Student: One arginine at this site forms salt bridges with a cluster of acidic binder side chains. It belongs to our target, a TIGR02436 family protein from Dialister.

Target: MDTNQTVAKKSKQFAIHVMKLVEHLRKNKRPYFIIDQVGRSGTSIGANVMEAEHAITQKEFLQKMYIAYKESNETLYWLELLFESGYVAPEGYQRLYTECNEIEKMLSAITKTMAEKIKRSGAL

Starting minibinder: MLKVFEELGEWKFAKKLLIELGYTEEEAHEKVSKVFKGYENAIKWASENASDPNFEEKFDKKVKKADKKLDKMLAYLKKKVKKLRKKKGLN

This is the structural model for those sequences.
Amino acid sequence: MDTNQTVAKKSKQFAIHVMKLVEHLRKNKRPYFIIDQVGRSGTSIGANVMEAEHAITQKEFLQKMYIAYKESNETLYWLELLFESGYVAPEGYQRLYTECNEIEKMLSAITKTMAEKIKRSGAL
Amino acid sequence: MLKVFEELGEWKFAKKLLIELGYTEEEAHEKVSKVFKGYENAIKWASENASDPNFEEKFDKKVKKADKKLDKMLAYLKKKVKKLRKKKGLN
Repeated sequence: MDTNQTVAKKSKQFAIHVMKLVEHLRKNKRPYFIIDQVGRSGTSIGANVMEAEHAITQKEFLQKMYIAYKESNETLYWLELLFESGYVAPEGYQRLYTECNEIEKMLSAITKTMAEKIKRSGAL
Repeated sequence: MLKVFEELGEWKFAKKLLIELGYTEEEAHEKVSKVFKGYENAIKWASENASDPNFEEKFDKKVKKADKKLDKMLAYLKKKVKKLRKKKGLN
């Protein structure tokens, strides 16, 4: 299995779930600011993974994966805030948080591994 | 296998040494790929074990194991090439 294709698939699937979350929040007239923030960060994960898949250089690949990683951590924060503010039910929160956390761990592993391999390759 | 691994200096260096030892391009690619599989497997493990309470420690151990395998391969290949060059009167 191609690990990069796996994170691309998972992050796209997650983005679709974020769009459903945004629709739900809008229907319940939750504050525009947090809807905009979680929508942006949650869908940006997969967008940056896709850009990384088409990167020309190792540096560009790492940069895009690192951005996706940062967006995933921001999204976890917004999900916690939504839940603690009472805007998302516990069951929906748990599913979204678990899904995002899996993606965050994959991106953490990819960025950490690639950064170290690039560093070691420079020492040759 | 992540395509970007093939562009890493360590990948290219290992492959170059194998070719100098007489392996074909395809054989060299396969041998290097097998060693780099450890890194891919570590990343795959990460996706499957995101909730592990010891995630960071276990992930680091898997990467270190892959590093050891790569280090052993590089050391072995360097030694073999050095002997080959000396046998041919090269430095």

Tutor: That is Arg120. Every structure and binding effect here is computed rather than measured. Mutations are always in the binder, and the residues they contact are the target's. Each trial builds on the best design so far, the reference.

Student: Ser47 rests against Met106, and Asp60 pairs with Lys112. Does Ser47→Asp with Asp60→Asn make a better, worse or equivalent binder?

Tutor: A far worse one, by prediction, with no reliable bound arrangement. Losing a salt bridge and placing a charge beside methionine could both hurt.

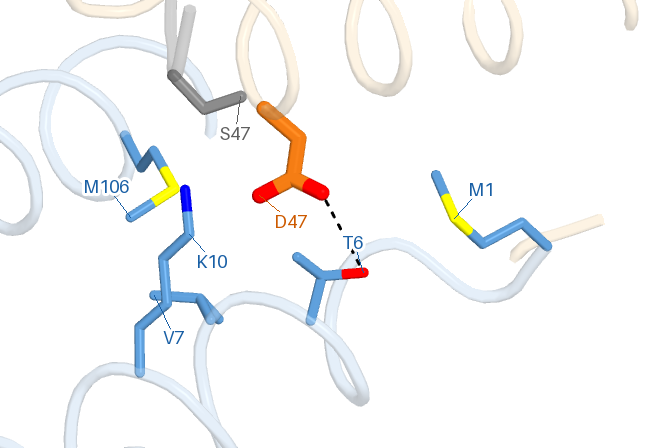
Ser47→Asp near target Thr6 and Met106, with the old side chain gray, the new one orange and target residues blue. Dashes in these pictures mark polar contacts in a single prediction; the description keeps to bonds found in a majority of the models.

Student: Ala50, in a loop, touches Glu102 and Lys105. Does the Ala50→Gln variant hold on as well?

Tutor: No, it is predicted to hold on far less well, and its placement is uncertain. Glutamine may be too long for this spot.

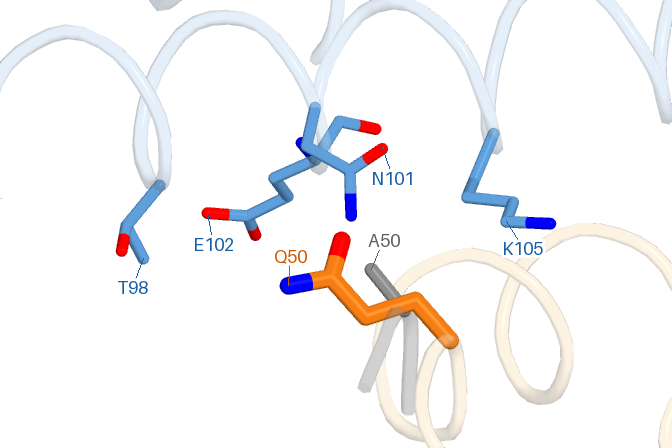
Ala50→Gln near target Glu102 and Lys105.

Student: Ile43, in helix 3, sits against Thr3, Ala109, Ile110 and Thr113. With Ile43→Tyr, is binding tightened or loosened?

Tutor: Loosened, by the look of the model. Tyrosine keeps those partners except Ala109, while binder Tyr39 slips off Thr113. The new hydroxyl may suit this largely nonpolar patch poorly.

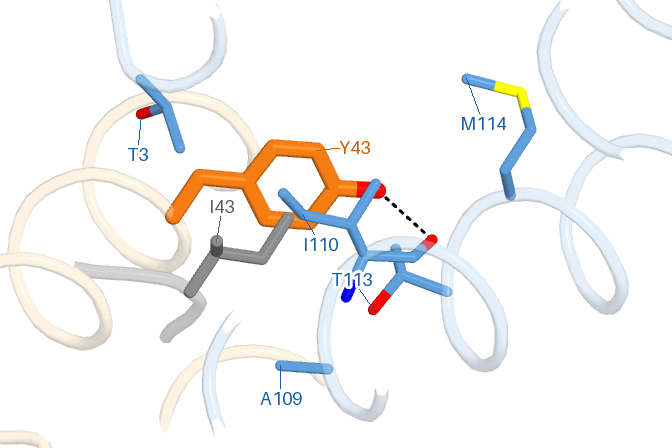
Ile43→Tyr near target Ala109, Ile110 and Thr113.

Student: In helix 4, Phe55 leans on Lys105 and Leu70 grazes Arg120. What do Phe55→Tyr and Leu70→Pro do?

Tutor: They greatly weaken predicted binding, leaving no convincing complex. Proline probably disrupts the helix, though the tyrosine's effect cannot be separated.

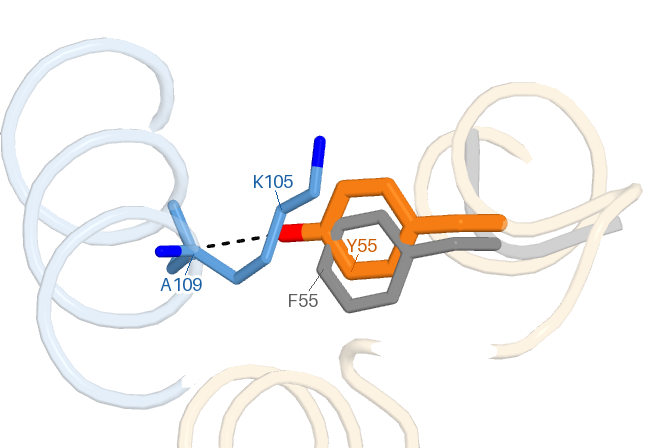
Phe55→Tyr near target Lys105 and Ala109.

Student: Glu10, in helix 2, pairs with Arg120, touches Leu124 and has a backbone hydrogen bond to Ser121. Is Glu10→Ala, with Ile43→Val beside Ile110, better, worse or equivalent?

Tutor: Far worse in the prediction, which finds no dependable fit. Alanine cannot form the salt bridge, and valine presumably fills less space.

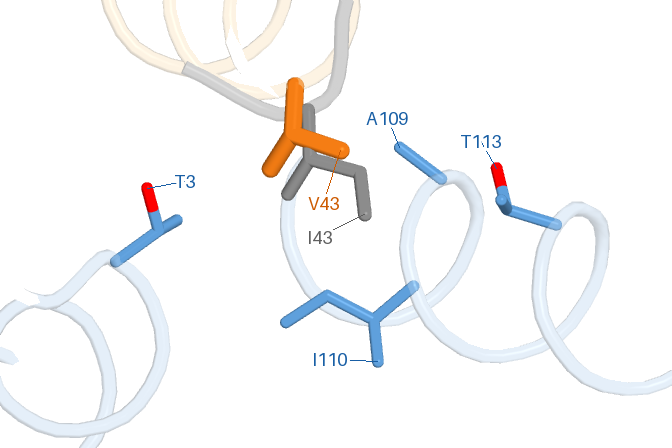
Ile43→Val near target Ile110 and Thr113.

Student: With Glu10→Lys at the Arg120 contact and Ala50→Ile beside Glu102 and Lys105, does the binder hold on as well?

Tutor: No, its expected hold is far weaker, with no clear placement. Lysine may repel the arginine, and isoleucine may crowd the loop.

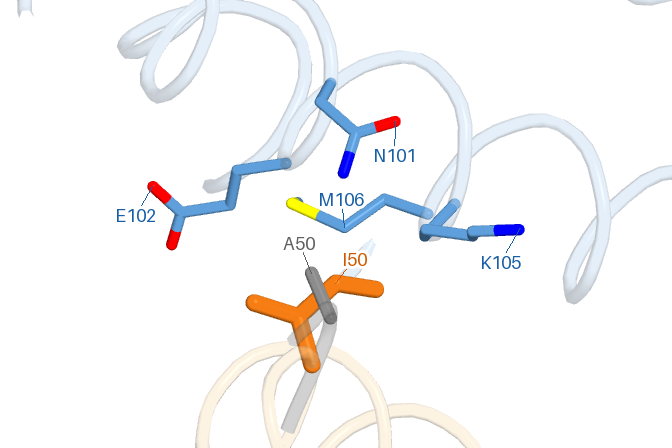
Ala50→Ile near target Glu102 and Lys105.

Student: Glu7, in helix 1, has a backbone hydrogen bond to Gln58, and Ser47 touches Met106. Do Glu7→Arg and Ser47→Gln tighten or loosen binding?

Tutor: They loosen predicted binding greatly. The complex is too uncertain to interpret, though arginine may be unwelcome at a site already rich in positive charge.

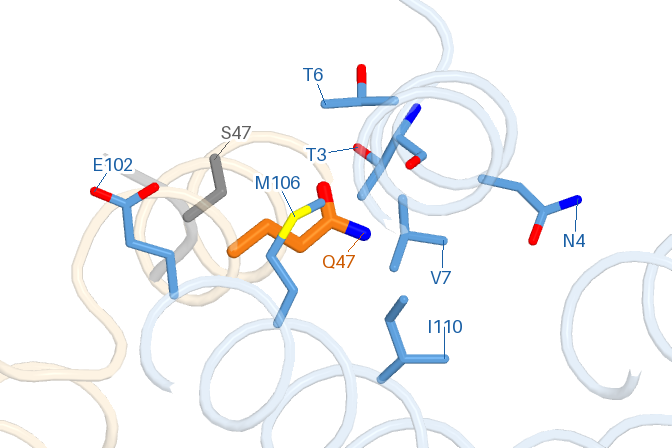
Ser47→Gln, overlaid on the earlier design's pose, near target Thr6 and Met106.

Student: Ile43 meets the Ile110 patch, while Glu56, in helix 4, only brushes Lys105 and Lys112. What do Ile43→Phe and Glu56→Phe do?

Tutor: They greatly strengthen predicted binding, and both enter the reference. Phe43 trades Ala109 for Met114, and Phe56 lies against Lys105 and Ser108. Both rings plausibly bury more nonpolar surface, including lysine's hydrocarbon stem, but this trial cannot divide the credit.

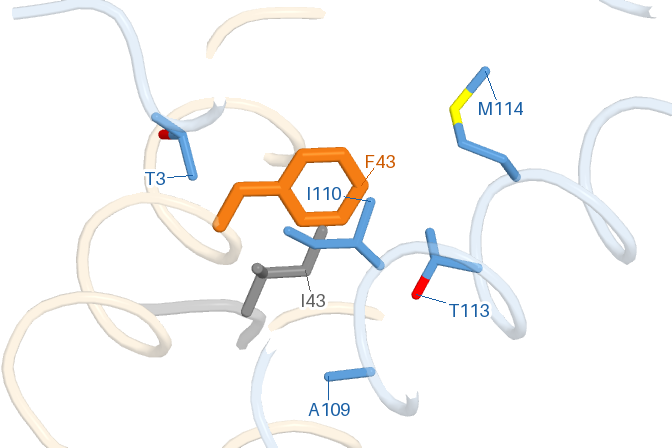
Ile43→Phe near target Ile110, Thr113 and Met114.

Student: Asn41, in helix 3, has no lasting target contact. Is Asn41→Asp better, worse or equivalent?

Tutor: About equivalent, as modelled, so the reference keeps asparagine. Aspartate finds no partner either, which probably explains the tolerance.

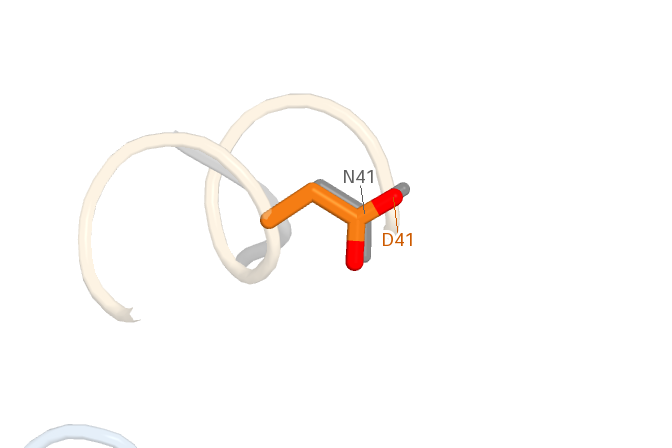
Asn41→Asp, with no target residue close enough to draw.

Student: Phe43 touches Thr3, Ile110, Thr113 and Met114. Does the Phe43→Arg variant hold on as well?

Tutor: No, far less well in the prediction, with no trustworthy complex. Burying a charge in that greasy patch is probably costly.

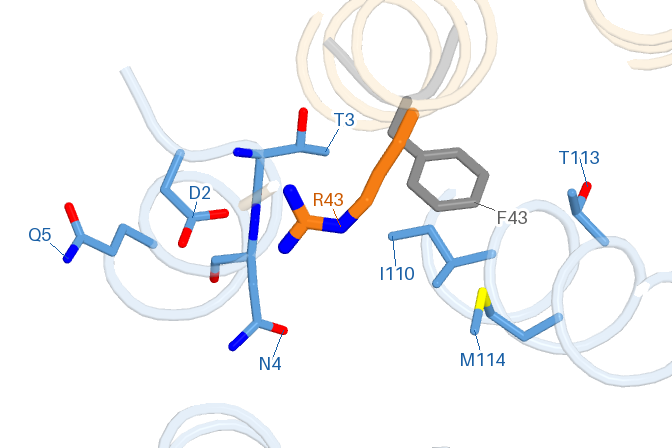
Phe43→Arg, overlaid on the earlier design's pose, near target Ile110 and Met114.

Student: Glu7 touches Gln58, and Asp67, in helix 4, forms salt bridges with Lys117 and Arg120. With Glu7→Asp and Asp67→Asn, is binding tightened or loosened?

Tutor: Tightened, the model suggests, and both are carried forward. Asp7 adds contact with Thr57 and a hydrogen bond to Gln58's backbone. Asn67 hydrogen-bonds to Lys117 and still touches Arg120. The shorter acid may fit better, although neither mutation is tested alone.

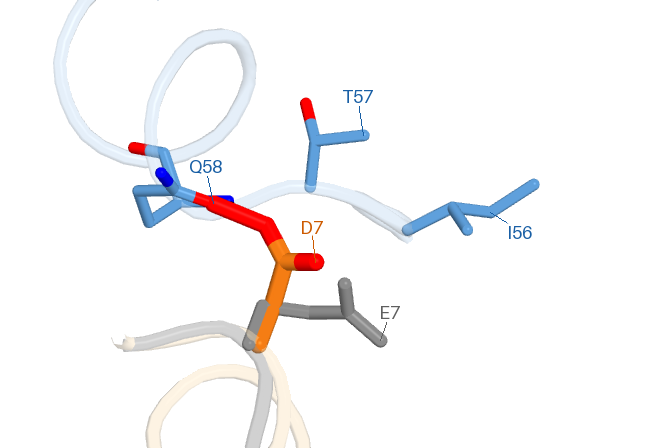
Glu7→Asp near target Thr57 and Gln58.

Student: Ala50 now meets Glu102, Lys105 and Met106, while Phe56 covers Lys105 and Ser108. What do Ala50→Val and Phe56→Asp do?

Tutor: They sharply weaken computed binding. Valine preserves alanine's contacts, but Asp56 has no steady partner and binder Phe43 loses Met114. That suggests the missing ring matters, without clearing valine.

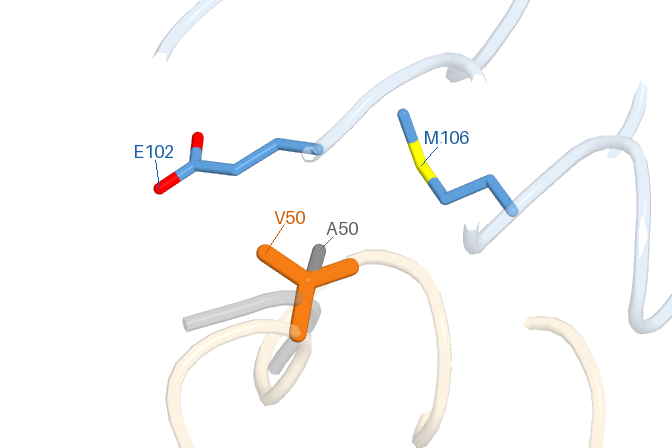
Ala50→Val near target Glu102 and Met106.

Student: Lys44, in helix 3, touches target Met1 and has a backbone hydrogen bond to Thr3. Is Lys44→Asp better, worse or equivalent?

Tutor: Far worse, by prediction. Aspartate keeps those contacts and even adds hydrogen bonds to Thr3, so the contacts don't explain the result.

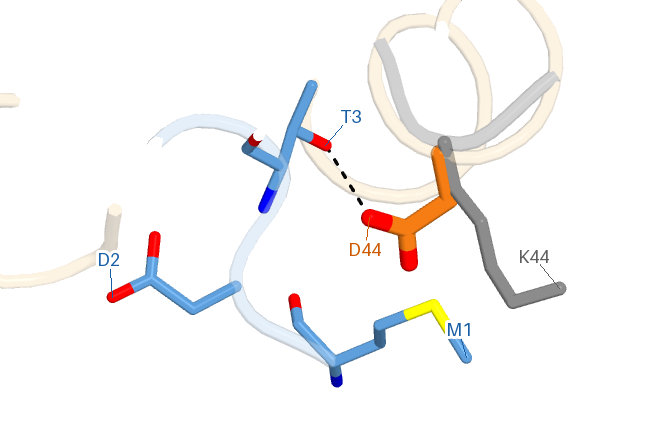
Lys44→Asp near target Met1, Asp2 and Thr3.

Student: Asp7 engages Thr57 and Gln58, and Phe56 meets Lys105 and Ser108. With Asp7→Glu and Phe56→Glu, does the binder hold on as well?

Tutor: No, it is expected to hold on less well. Glu7 only skims target Ile56 and Gln58, and binder Glu56 makes no lasting contact. Either loss could contribute.

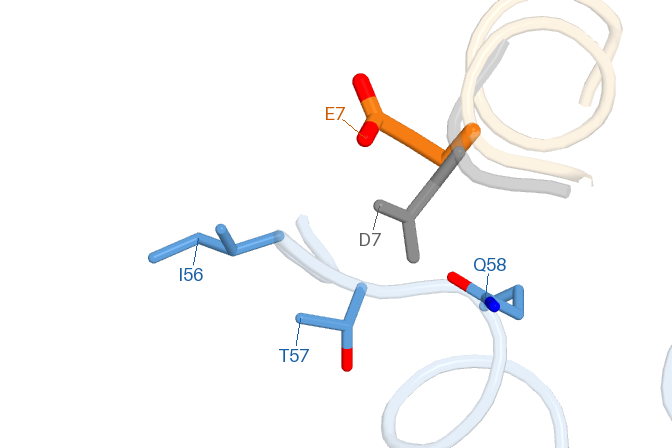
Asp7→Glu near target Ile56, Thr57 and Gln58.

Student: In helix 1, Val4 touches Gln58 and Phe61, and Phe5 touches Met114. Do Val4→Tyr and Phe5→Ile tighten or loosen binding?

Tutor: They loosen it, going by the model. Tyr4 adds hydrogen bonds to the backbone of Ala52 and Ala55, but neither Ile5 nor binder Phe43 stays on Met114. Uncovering that methionine may outweigh the gains.

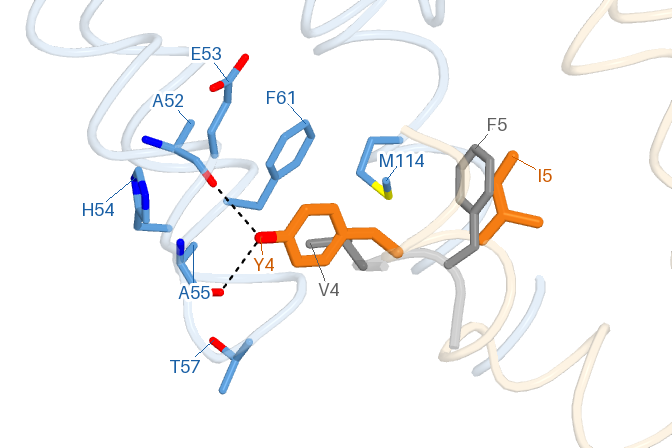
Val4→Tyr and Phe5→Ile near target Ala52, Ala55, Phe61 and Met114.

Student: Glu10 now pairs with both Lys117 and Arg120, and Ala50 nestles against Glu102 and Met106. What do Glu10→Tyr and Ala50→Leu do?

Tutor: They greatly weaken predicted binding, and no credible arrangement emerges. Lost salt bridges and a crowded loop are both plausible causes.

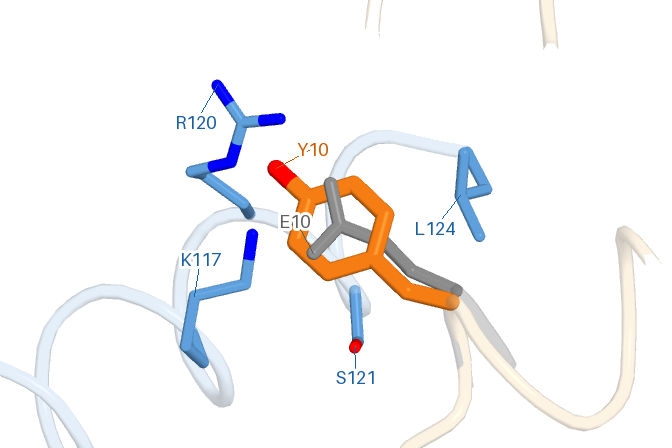
Glu10→Tyr, overlaid on the earlier design's pose, near target Lys117 and Arg120.

Student: Glu40, in helix 3, grazes target Met1 and Thr3, and Phe59, in helix 4, rests on Ala109. Is Glu40→Leu with Phe59→Trp better, worse or equivalent?

Tutor: Far worse, as computed. Leu40 finds no steady partner. Trp59 hydrogen-bonds to Thr113, but binder Phe43 loses Thr3 and Met114, so the bulky ring may disturb neighbouring packing. Leucine could share the blame.

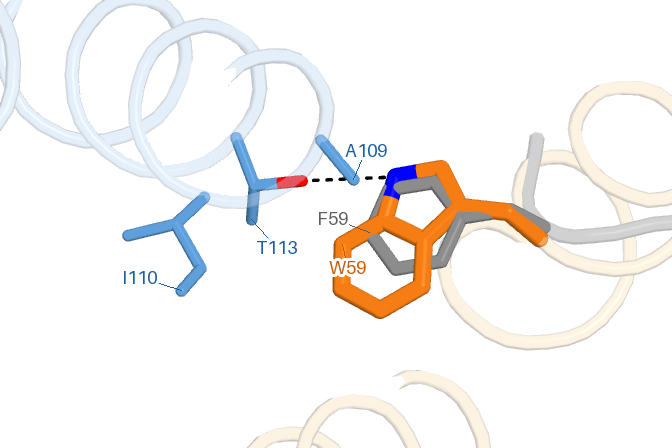
Phe59→Trp near target Ala109 and Thr113.

Student: With only Phe59→Tyr at that Ala109 contact, does the binder hold on as well?

Tutor: Yes, and even better in the prediction, so this becomes the reference. The ring stays on Ala109 while the hydroxyl hydrogen-bonds to its backbone and to Thr113, apparently adding polar anchoring with little extra bulk.

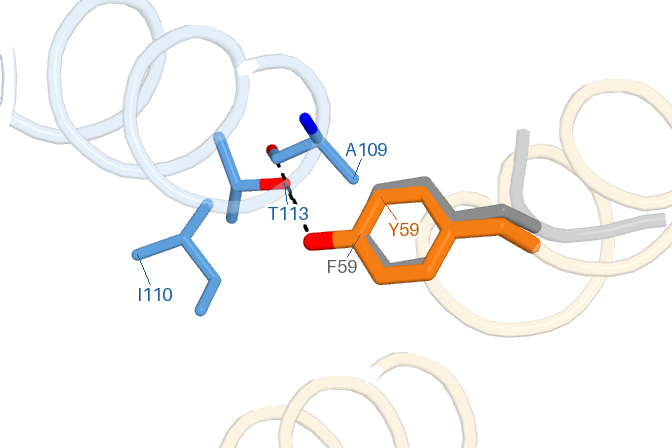
Phe59→Tyr near target Ala109 and Thr113.

Student: Glu10 still bridges Lys117 and Arg120 and touches Leu124. With Glu10→Gln, is binding tightened or loosened?

Tutor: Greatly loosened, by the look of the model. Glutamine hydrogen-bonds to Lys117 and keeps the backbone bond to Ser121, but loses the salt bridges and the packing against Arg120 and Leu124. Since the side chains are similar in size, charge is probably what matters.

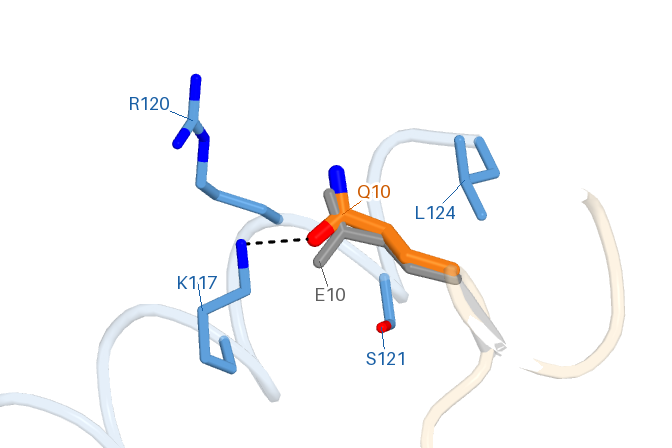
Glu10→Gln near target Lys117, Arg120, Ser121 and Leu124.

Student: Which design comes out best overall?

Tutor: The one carrying Glu7→Asp, Ile43→Phe, Glu56→Phe, Phe59→Tyr and Asp67→Asn. It is predicted to bind far better than the start, with a confidently modelled interface.

Final design: MLKVFEDLGEWKFAKKLLIELGYTEEEAHEKVSKVFKGYENAFKWASENASDPNFFEKYDKKVKKANKKLDKMLAYLKKKVKKLRKKKGLN

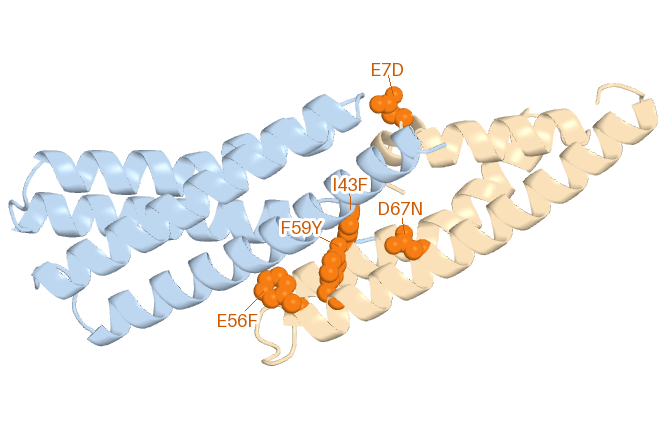
The final complex, with the target pale blue, the binder pale orange and side chains that differ from the start as orange spheres.

Student: So what does this target want from a binder?

Tutor: The predictions favor aromatic packing along the target helix, with acids facing its basic residues. That means binder Phe43 against Ile110, Thr113 and Met114, Phe56 against Lys105 and Ser108, and Tyr59 bonding to Ala109 and Thr113. Binder Glu10 should keep its charge opposite Lys117 and Arg120, whereas neutral asparagine serves at position 67. Paired mutations also suggest keeping the short Asp7 beside Gln58 and Phe5 on Met114.

On the binder, they disfavor arginine or tyrosine at 43, aspartate at 44 and glutamine at 50, where small alanine looks safest. Acids at 56, tryptophan at 59 and proline within helix 4 are suspect too, though never tested alone. Extra hydrogen bonds do not guarantee better predicted binding, and look most promising when the surrounding packing survives.